# Nanobody variants against a SWIM-type domain-containing protein

Target, a SWIM-type domain-containing protein from the TACK group (possibly a single domain of it): MDDEVKRIKIHSMLSSLPWRSAIKALKYALRDKVERHSFSPSGRYFYVVRGELSDHIVLDDVFCSCMDHYLNVVIRGKRRACHHIASVVIAREFGKIREIEHKDQEFLGILRKIMLSEGMVIDV

Starting binder, a 116-residue nanobody: EVKLVESGGGLVQPGGSLRLSCAASGSISNLPVIGWYRQTPGKQRDLVADIILFFRIFYGDSVKGRFTISRDNTKNTVYLQMNSLKPEDTAVYYCYGFANDGNDYWGQGTQVTVSS

The predicted pose of the binder on its target:
Amino acid sequence: MDDEVKRIKIHSMLSSLPWRSAIKALKYALRDKVERHSFSPSGRYFYVVRGELSDHIVLDDVFCSCMDHYLNVVIRGKRRACHHIASVVIAREFGKIREIEHKDQEFLGILRKIMLSEGMVIDV
Amino acid sequence: EVKLVESGGGLVQPGGSLRLSCAASGSISNLPVIGWYRQTPGKQRDLVADIILFFRIFYGDSVKGRFTISRDNTKNTVYLQMNSLKPEDTAVYYCYGFANDGNDYWGQGTQVTVSS
Repeated sequence: MDDEVKRIKIHSMLSSLPWRSAIKALKYALRDKVERHSFSPSGRYFYVVRGELSDHIVLDDVFCSCMDHYLNVVIRGKRRACHHIASVVIAREFGKIREIEHKDQEFLGILRKIMLSEGMVIDV
Repeated sequence: EVKLVESGGGLVQPGGSLRLSCAASGSISNLPVIGWYRQTPGKQRDLVADIILFFRIFYGDSVKGRFTISRDNTKNTVYLQMNSLKPEDTAVYYCYGFANDGNDYWGQGTQVTVSS
């Protein structure tokens, strides 16, 4: 993907973000806070953004488990993405995604661990 | 590693203008954030202006419309044009960069004093 196409994608993603969110997204992306967890042999994956207080699950460019995504993207429609989704997009374009591979049998354990870091209630 | 060196500070009367320069030792193409902060004694550094991801420009509310940030990639330099200066603009102005390596870089600061 050439630099002009990267700029167009990042510009569209960042167009509605306030300054603090834009800075956060960039800092997460370039400080190795964005991981892609892949599972074999199924090939399924999700992204994890490692935050200061909690980790957040990101599914491609459309969903993040954080409160900002729910409130400002889904409910209020004020933004196209939260800063966690933006950080995944930026990290992908900069080649800064940490790739972590697992076996499929680890899927629920990995997912549960991340959801617990967010304070999400899950059945044990 | 990046070194940032400011120049252009000084004493100016209210309503006057100054142009600050920040020269980078490396390519500013490796600085997805570059800009200016200012600090008065006893306070935190406040955003003056920055360029994020080479195109998004943000200004602090108190300088919007009076200050203009720009960059020259061939000279590895970022400029801050400060017009209509006020006494409350008196501060140490720092060049700031955030690099592809994930690190913050700060210049040494240049004093700007606006007084009658």

The site is mostly helical. It combines hydrophobic target residues (I10, L14, W19, I23, L26, L30, I90, F94) with polar and basic ones (R7, H11, K27, R31). Numbering runs sequentially along each chain and follows no antibody scheme.

At the start, the binder's CDR1 rests on target I23 and L26, CDR2 reaches from target I10 to W19 and F94, and CDR3 meets target K27, L30 and R31. All structures and outcomes here are computed, not measured. Edits always refer to the binder, and each variant is compared with the working design, the best so far.

## 1. R56Y, F58V, D104F

This variant brings a large predicted loss, with no reliable pose. In CDR2, binder R56 hydrogen bonds to the backbone of target L14 and L17, and binder F58 lies against target P18 and W19. In CDR3, D104 forms salt bridges with target K27 and R31, which phenylalanine cannot do. Any of the edits could be responsible, and the starting design stays.

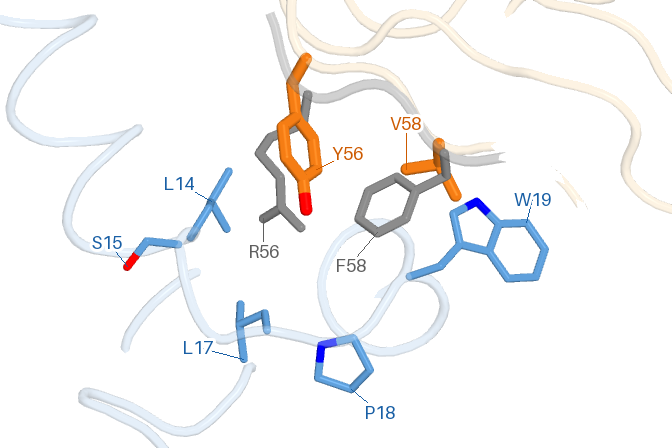
R56Y and F58V laid onto the earlier pose near target L14, L17, P18 and W19, with old side chains gray, new ones orange and target residues blue. Each close-up shows one of several predicted models, with close polar atoms joined by dashes; a bond that most other predictions lack is treated as absent in the text.

## 2. V33I, L53I, F55R

These edits are predicted to stabilize the complex. The longer I33 in CDR1 keeps target I23 and L26 and reaches K27. In CDR2, I53 holds target I10 and L26 but gives up L14, I90 and F94, while R55 touches target H11 as phenylalanine did. With so much packing lost, the contacts do not readily explain the gain. All three edits enter the working design.

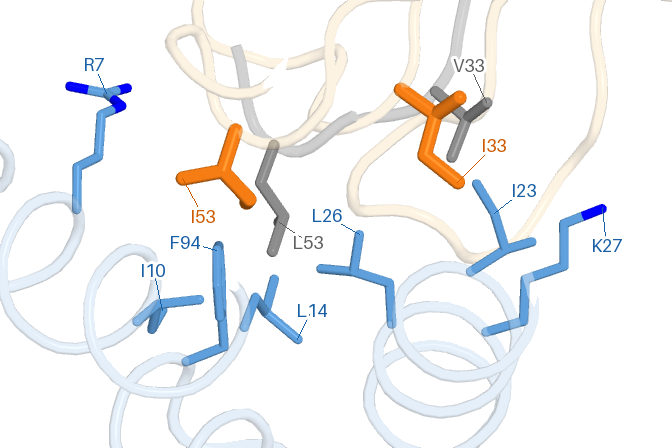
L53I and V33I among target I10, L14, I23, L26, K27 and F94.

## 3. R55K, F58L, F98S

The variant badly underperforms in silico and is set aside. No dependable pose emerges. Lysine preserves the charge at binder position 55, beside target H11, but the other edits remove aromatic rings: F58 from target W19, and CDR3's F98 from target K27, L30 and R31. Lost nonpolar surface is a plausible cause.

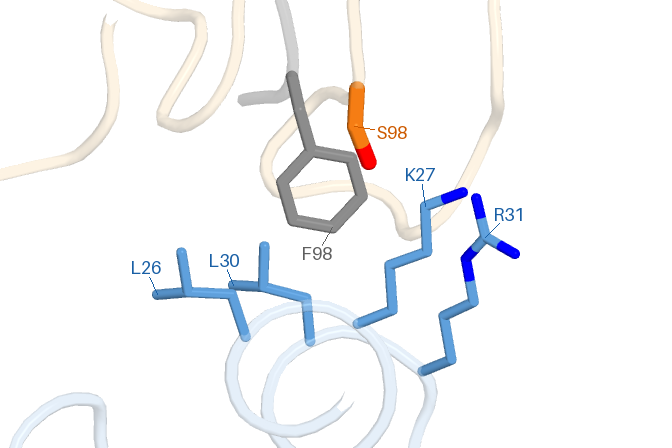
F98S beside target L26, K27, L30 and R31.

## 4. F54Y, F58S, G102R

A large predicted loss rules this combination out. The model cannot place the binder with confidence. In the working design, F54 in CDR2 touches target R7, F58 covers target W19, and the backbone of G102 in CDR3 hydrogen bonds to target R31. Serine offers little to a tryptophan, and arginine might repel R31, but the effects cannot be separated.

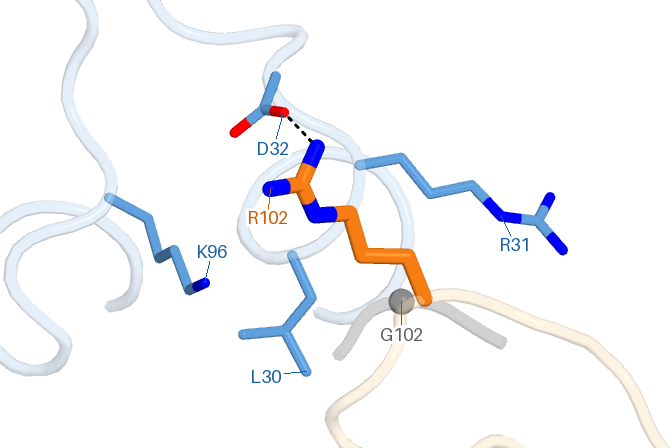
G102R near target L30, R31, D32 and K96.

## 5. F58L

On its own, F58L is predicted to destabilize the complex. Leucine still contacts target W19, and binder P32 regains target L26. A flat aromatic ring probably fits the tryptophan better than a smaller, branched side chain does, so F58 stays.

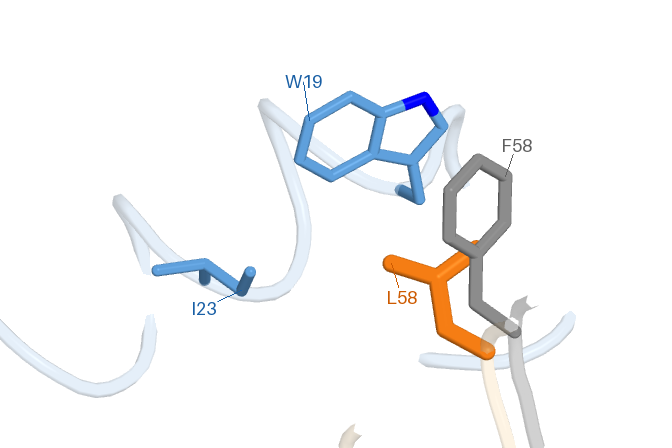
F58L beside target W19 and I23.

## 6. F54Y

The predicted outcome is essentially unchanged. Tyrosine keeps the contact with target R7 and extends to I10 and H11. The added hydroxyl seems tolerated in this partly polar patch, but wider contact brings no computed benefit, and the working design keeps F54.

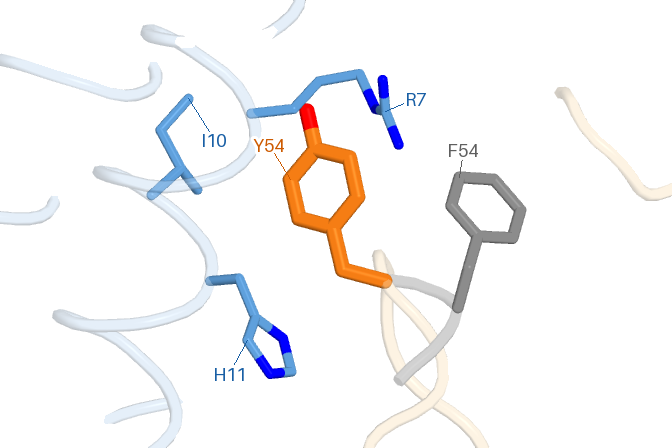
F54Y against target R7, I10 and H11.

## 7. S29D, F98Q, D104Y

Together these edits are predicted to destabilize the complex severely, leaving no credible pose. Binder S29 in CDR1 only grazes target R7. The CDR3 edits remove both F98's ring and D104's negative charge from target K27 and R31, which may matter more. None is kept.

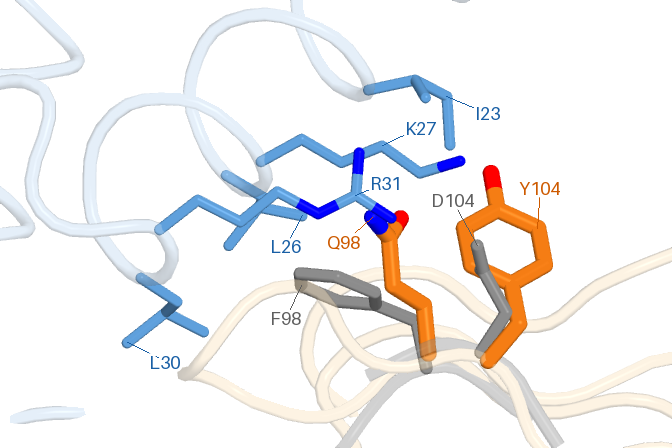
F98Q and D104Y laid onto the earlier pose near target L26, K27, L30 and R31.

## 8. R55S, A99E, G102A

The result is a predicted loss. Binder S55 lets go of target H11, and E99 in CDR3 lacks even alanine's faint contact with target L30. A102 touches target R31 without glycine's backbone hydrogen bond, and binder D104 loses its salt bridge to target K27. CDR2 trades some contacts for others, apparently without compensating. The working design stands.

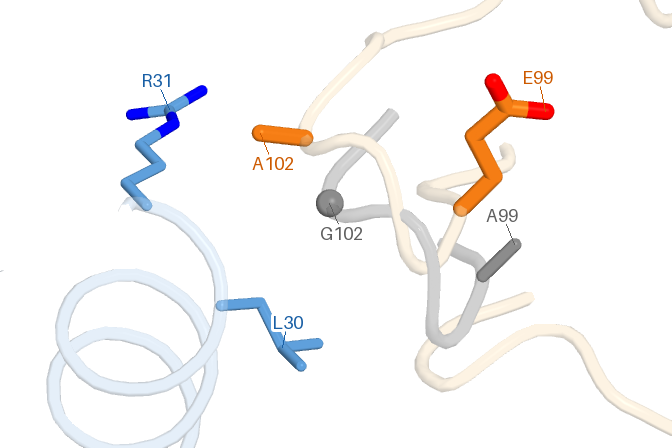
G102A and A99E near target L30 and R31.

## 9. G102P

This single edit causes a large predicted loss and is dropped. No trustworthy pose remains. Proline restricts the backbone and has no amide hydrogen, so it may prevent the loop shape that lets G102 hydrogen bond to target R31.

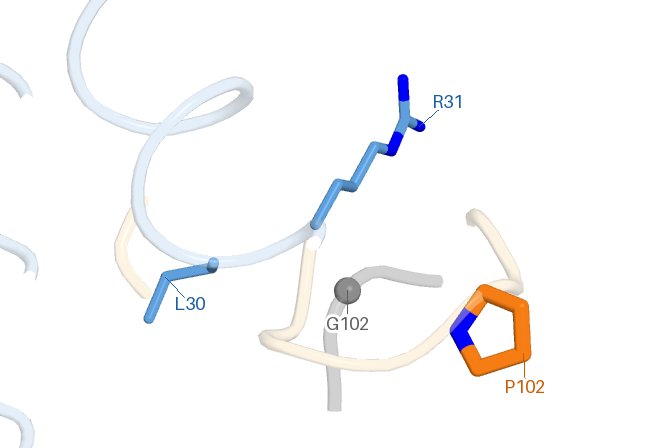
G102P laid onto the earlier pose beside target L30 and R31.

## 10. G102Q

Glutamine underperforms glycine in silico. It keeps the backbone hydrogen bond to target R31, lies against L30 and R31, and adds hydrogen bonds to D32 and the L30 backbone. However, the pose shifts, and CDR2 loses contacts with target I10, H11 and I23 while picking up A22. Accommodating a side chain here may cost more elsewhere than it earns locally. G102 stays.

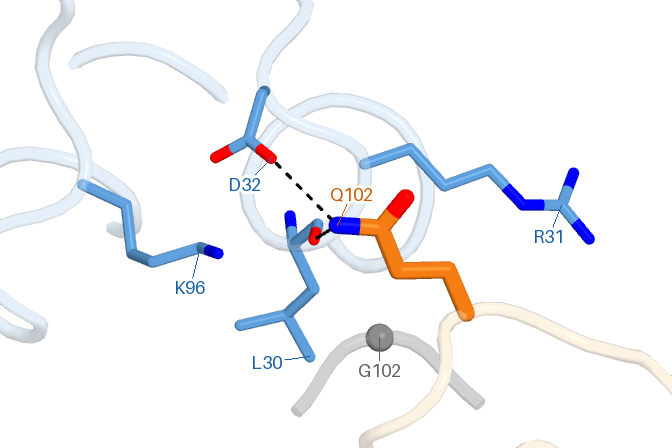
G102Q among target L30, R31, D32 and K96.

## 11. F98M

Methionine gives a predicted loss and is not adopted. It keeps target K27 and L30 and gains L26, but leaves R31. Target K27 also loses its hydrogen bond to binder Y96 and its salt bridge to binder D104. The rigid ring may help position the basic side chains for their polar partners.

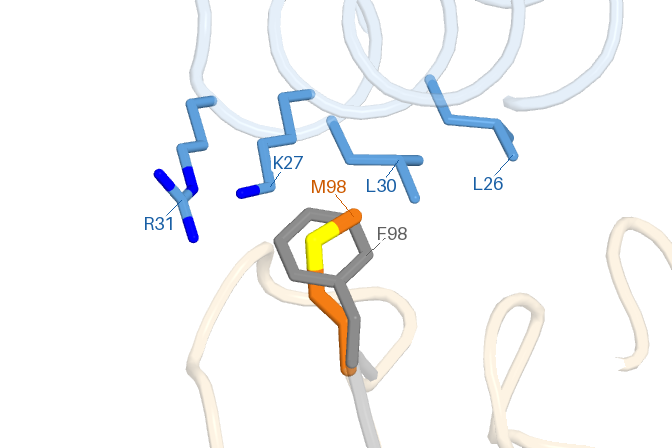
F98M against target L26, K27, L30 and R31.

## 12. P32M, I53M, R55N

These edits make no appreciable difference in silico. Binder M32 in CDR1 keeps target L30 and adds F94, M53 adds target R7 to I10 and L26, and N55 hydrogen bonds to target H11. The positions appear to accept this chemistry without profiting from it, so the working design is unchanged.

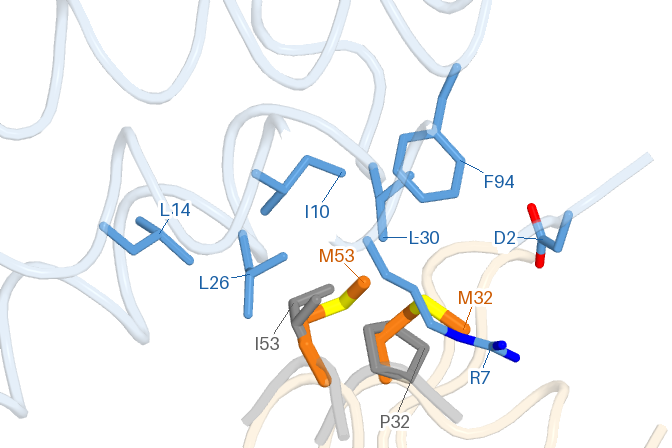
I53M and P32M among target R7, I10, L26, L30 and F94.

## 13. I52N, F54N, N100L

The variant performs about as well as the working design in silico and does not replace it. The pose shifts. In CDR2, N52 keeps target W19 but swaps I23 and L26 for L14, while N54 leaves target R7 to hydrogen bond with H11 and the L14 backbone. In CDR3, L100 meets target I10, where asparagine met F94. New polar bonds may offset lost packing.

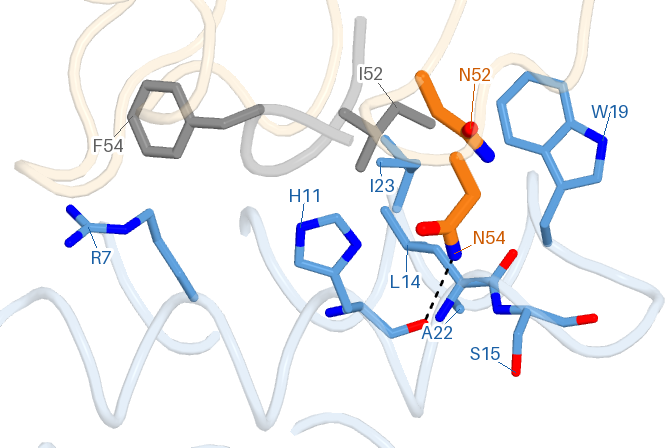
I52N and F54N near target R7, H11, L14, W19 and I23.

## 14. I33V, R56Y, Y96N

A large predicted loss follows, and the binder has no reliable placement. The edits shorten binder I33 over target I23, L26 and K27, remove the arginine that bonds to the backbone of target L14 and L17, and replace CDR3's Y96, which hydrogen bonds to target K27. Both variants containing R56Y have lost their pose, but neither isolates it. All three edits are discarded.

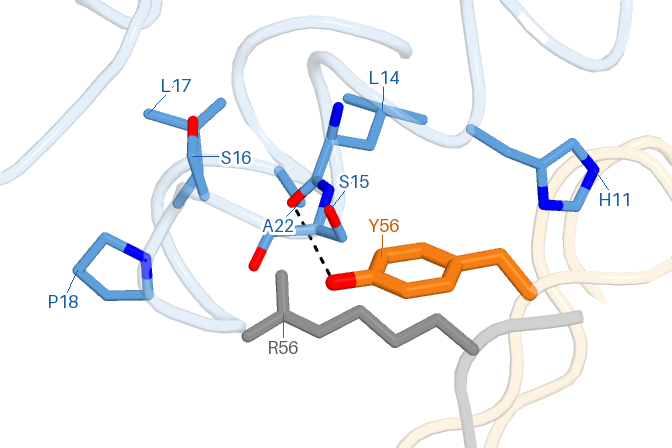
R56Y near target H11, L14, S15, L17 and P18.

## 15. I33V, F98M, G102H

This set underperforms by a wide margin in silico and is also discarded. No convincing pose is found. F98M is already unfavorable alone, as are the other single replacements of G102. Disturbing both beside target R31, while trimming binder I33 near target K27, may compound the damage.

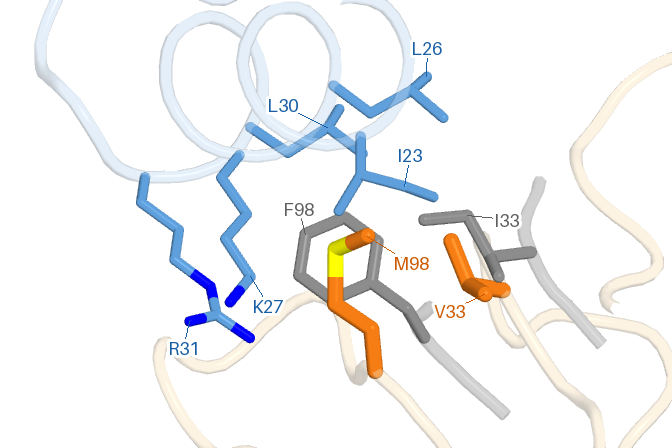
F98M and I33V near target I23, L26, K27, L30 and R31.

## 16. R56V

Valine delivers a predicted gain. It trades arginine's hydrogen bonds to the backbone of target L14 and L17 for packing against H11 and L14. Its neighbors adjust: binder I53 moves from target I10 to F94, and binder F54 gains target I10 and a backbone hydrogen bond to H11. Binder I52 and R55 lose target I23 and H11, respectively. A compact nonpolar side chain may let CDR2 settle better against the helix. R56V joins the working design.

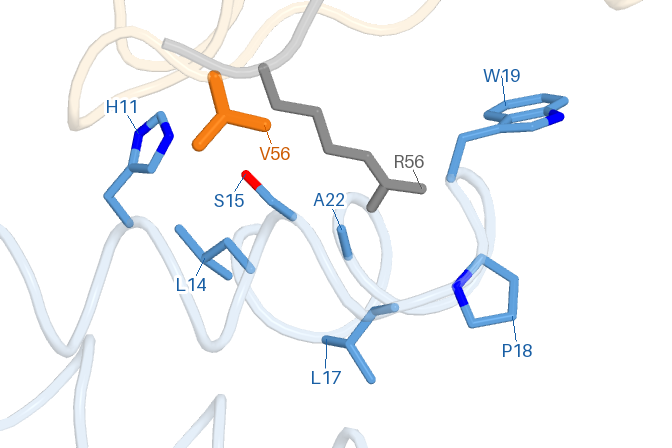
R56V beside target H11, L14, L17 and W19.

## 17. P32A, F54Y, D101S

The variant outperforms the working design in silico. Binder A32 only brushes target L26 and L30, and S101 in CDR3 grazes L30, where aspartate had no steady contact. Y54 keeps target R7, I10 and H11 but loses the backbone hydrogen bond. Elsewhere, binder I52 gains target L14 and N100 gains target F94, while D104 loses target K27. F54Y alone was neutral in an earlier background, and no single edit can be credited. All three are kept.

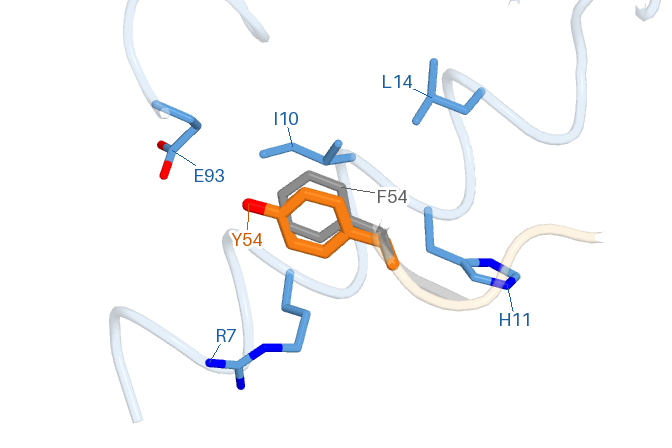
F54Y beside target R7, I10, H11 and L14.

## What the predictions favor

Variant 17 is the best design overall, with a confidently modelled interface and a large predicted gain over the start. It carries P32A, V33I, L53I, F54Y, F55R, R56V and D101S.

Final sequence: EVKLVESGGGLVQPGGSLRLSCAASGSISNLAIIGWYRQTPGKQRDLVADIIIYRVIFYGDSVKGRFTISRDNTKNTVYLQMNSLKPEDTAVYYCYGFANSGNDYWGQGTQVTVSS

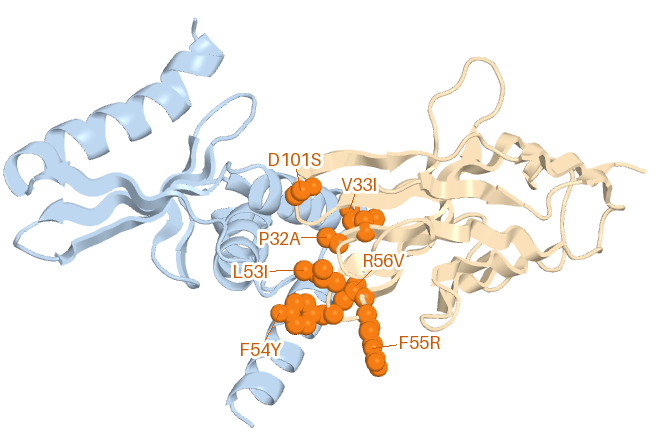
The whole final complex, with the target pale blue, the binder pale orange and side chains that differ from the start as orange spheres.

The predictions favor a largely nonpolar CDR1 and CDR2 surface. Binder I33, I52 and I53 cover target L14, I23, L26, I90 and F94, and Y54 spans target R7, I10 and H11. At binder position 56, compact valine is preferred to arginine. Target W19 is met by framework L47 and by F58, where the aromatic ring does better than leucine.

Around target K27, L30 and R31, the models favor a ring at binder position 98 and glycine at 102. The best design also keeps Y96 bonded to target K27 and acidic D104 paired with target R31, though neither was edited alone. Binder positions 32, 53, 54 and 55 appear more forgiving.

The predictions argue against replacing F58 or F98 with smaller or more flexible side chains, and against substituting G102, especially with proline. Extra contacts alone are a poor guide, particularly when they displace the rest of the binder.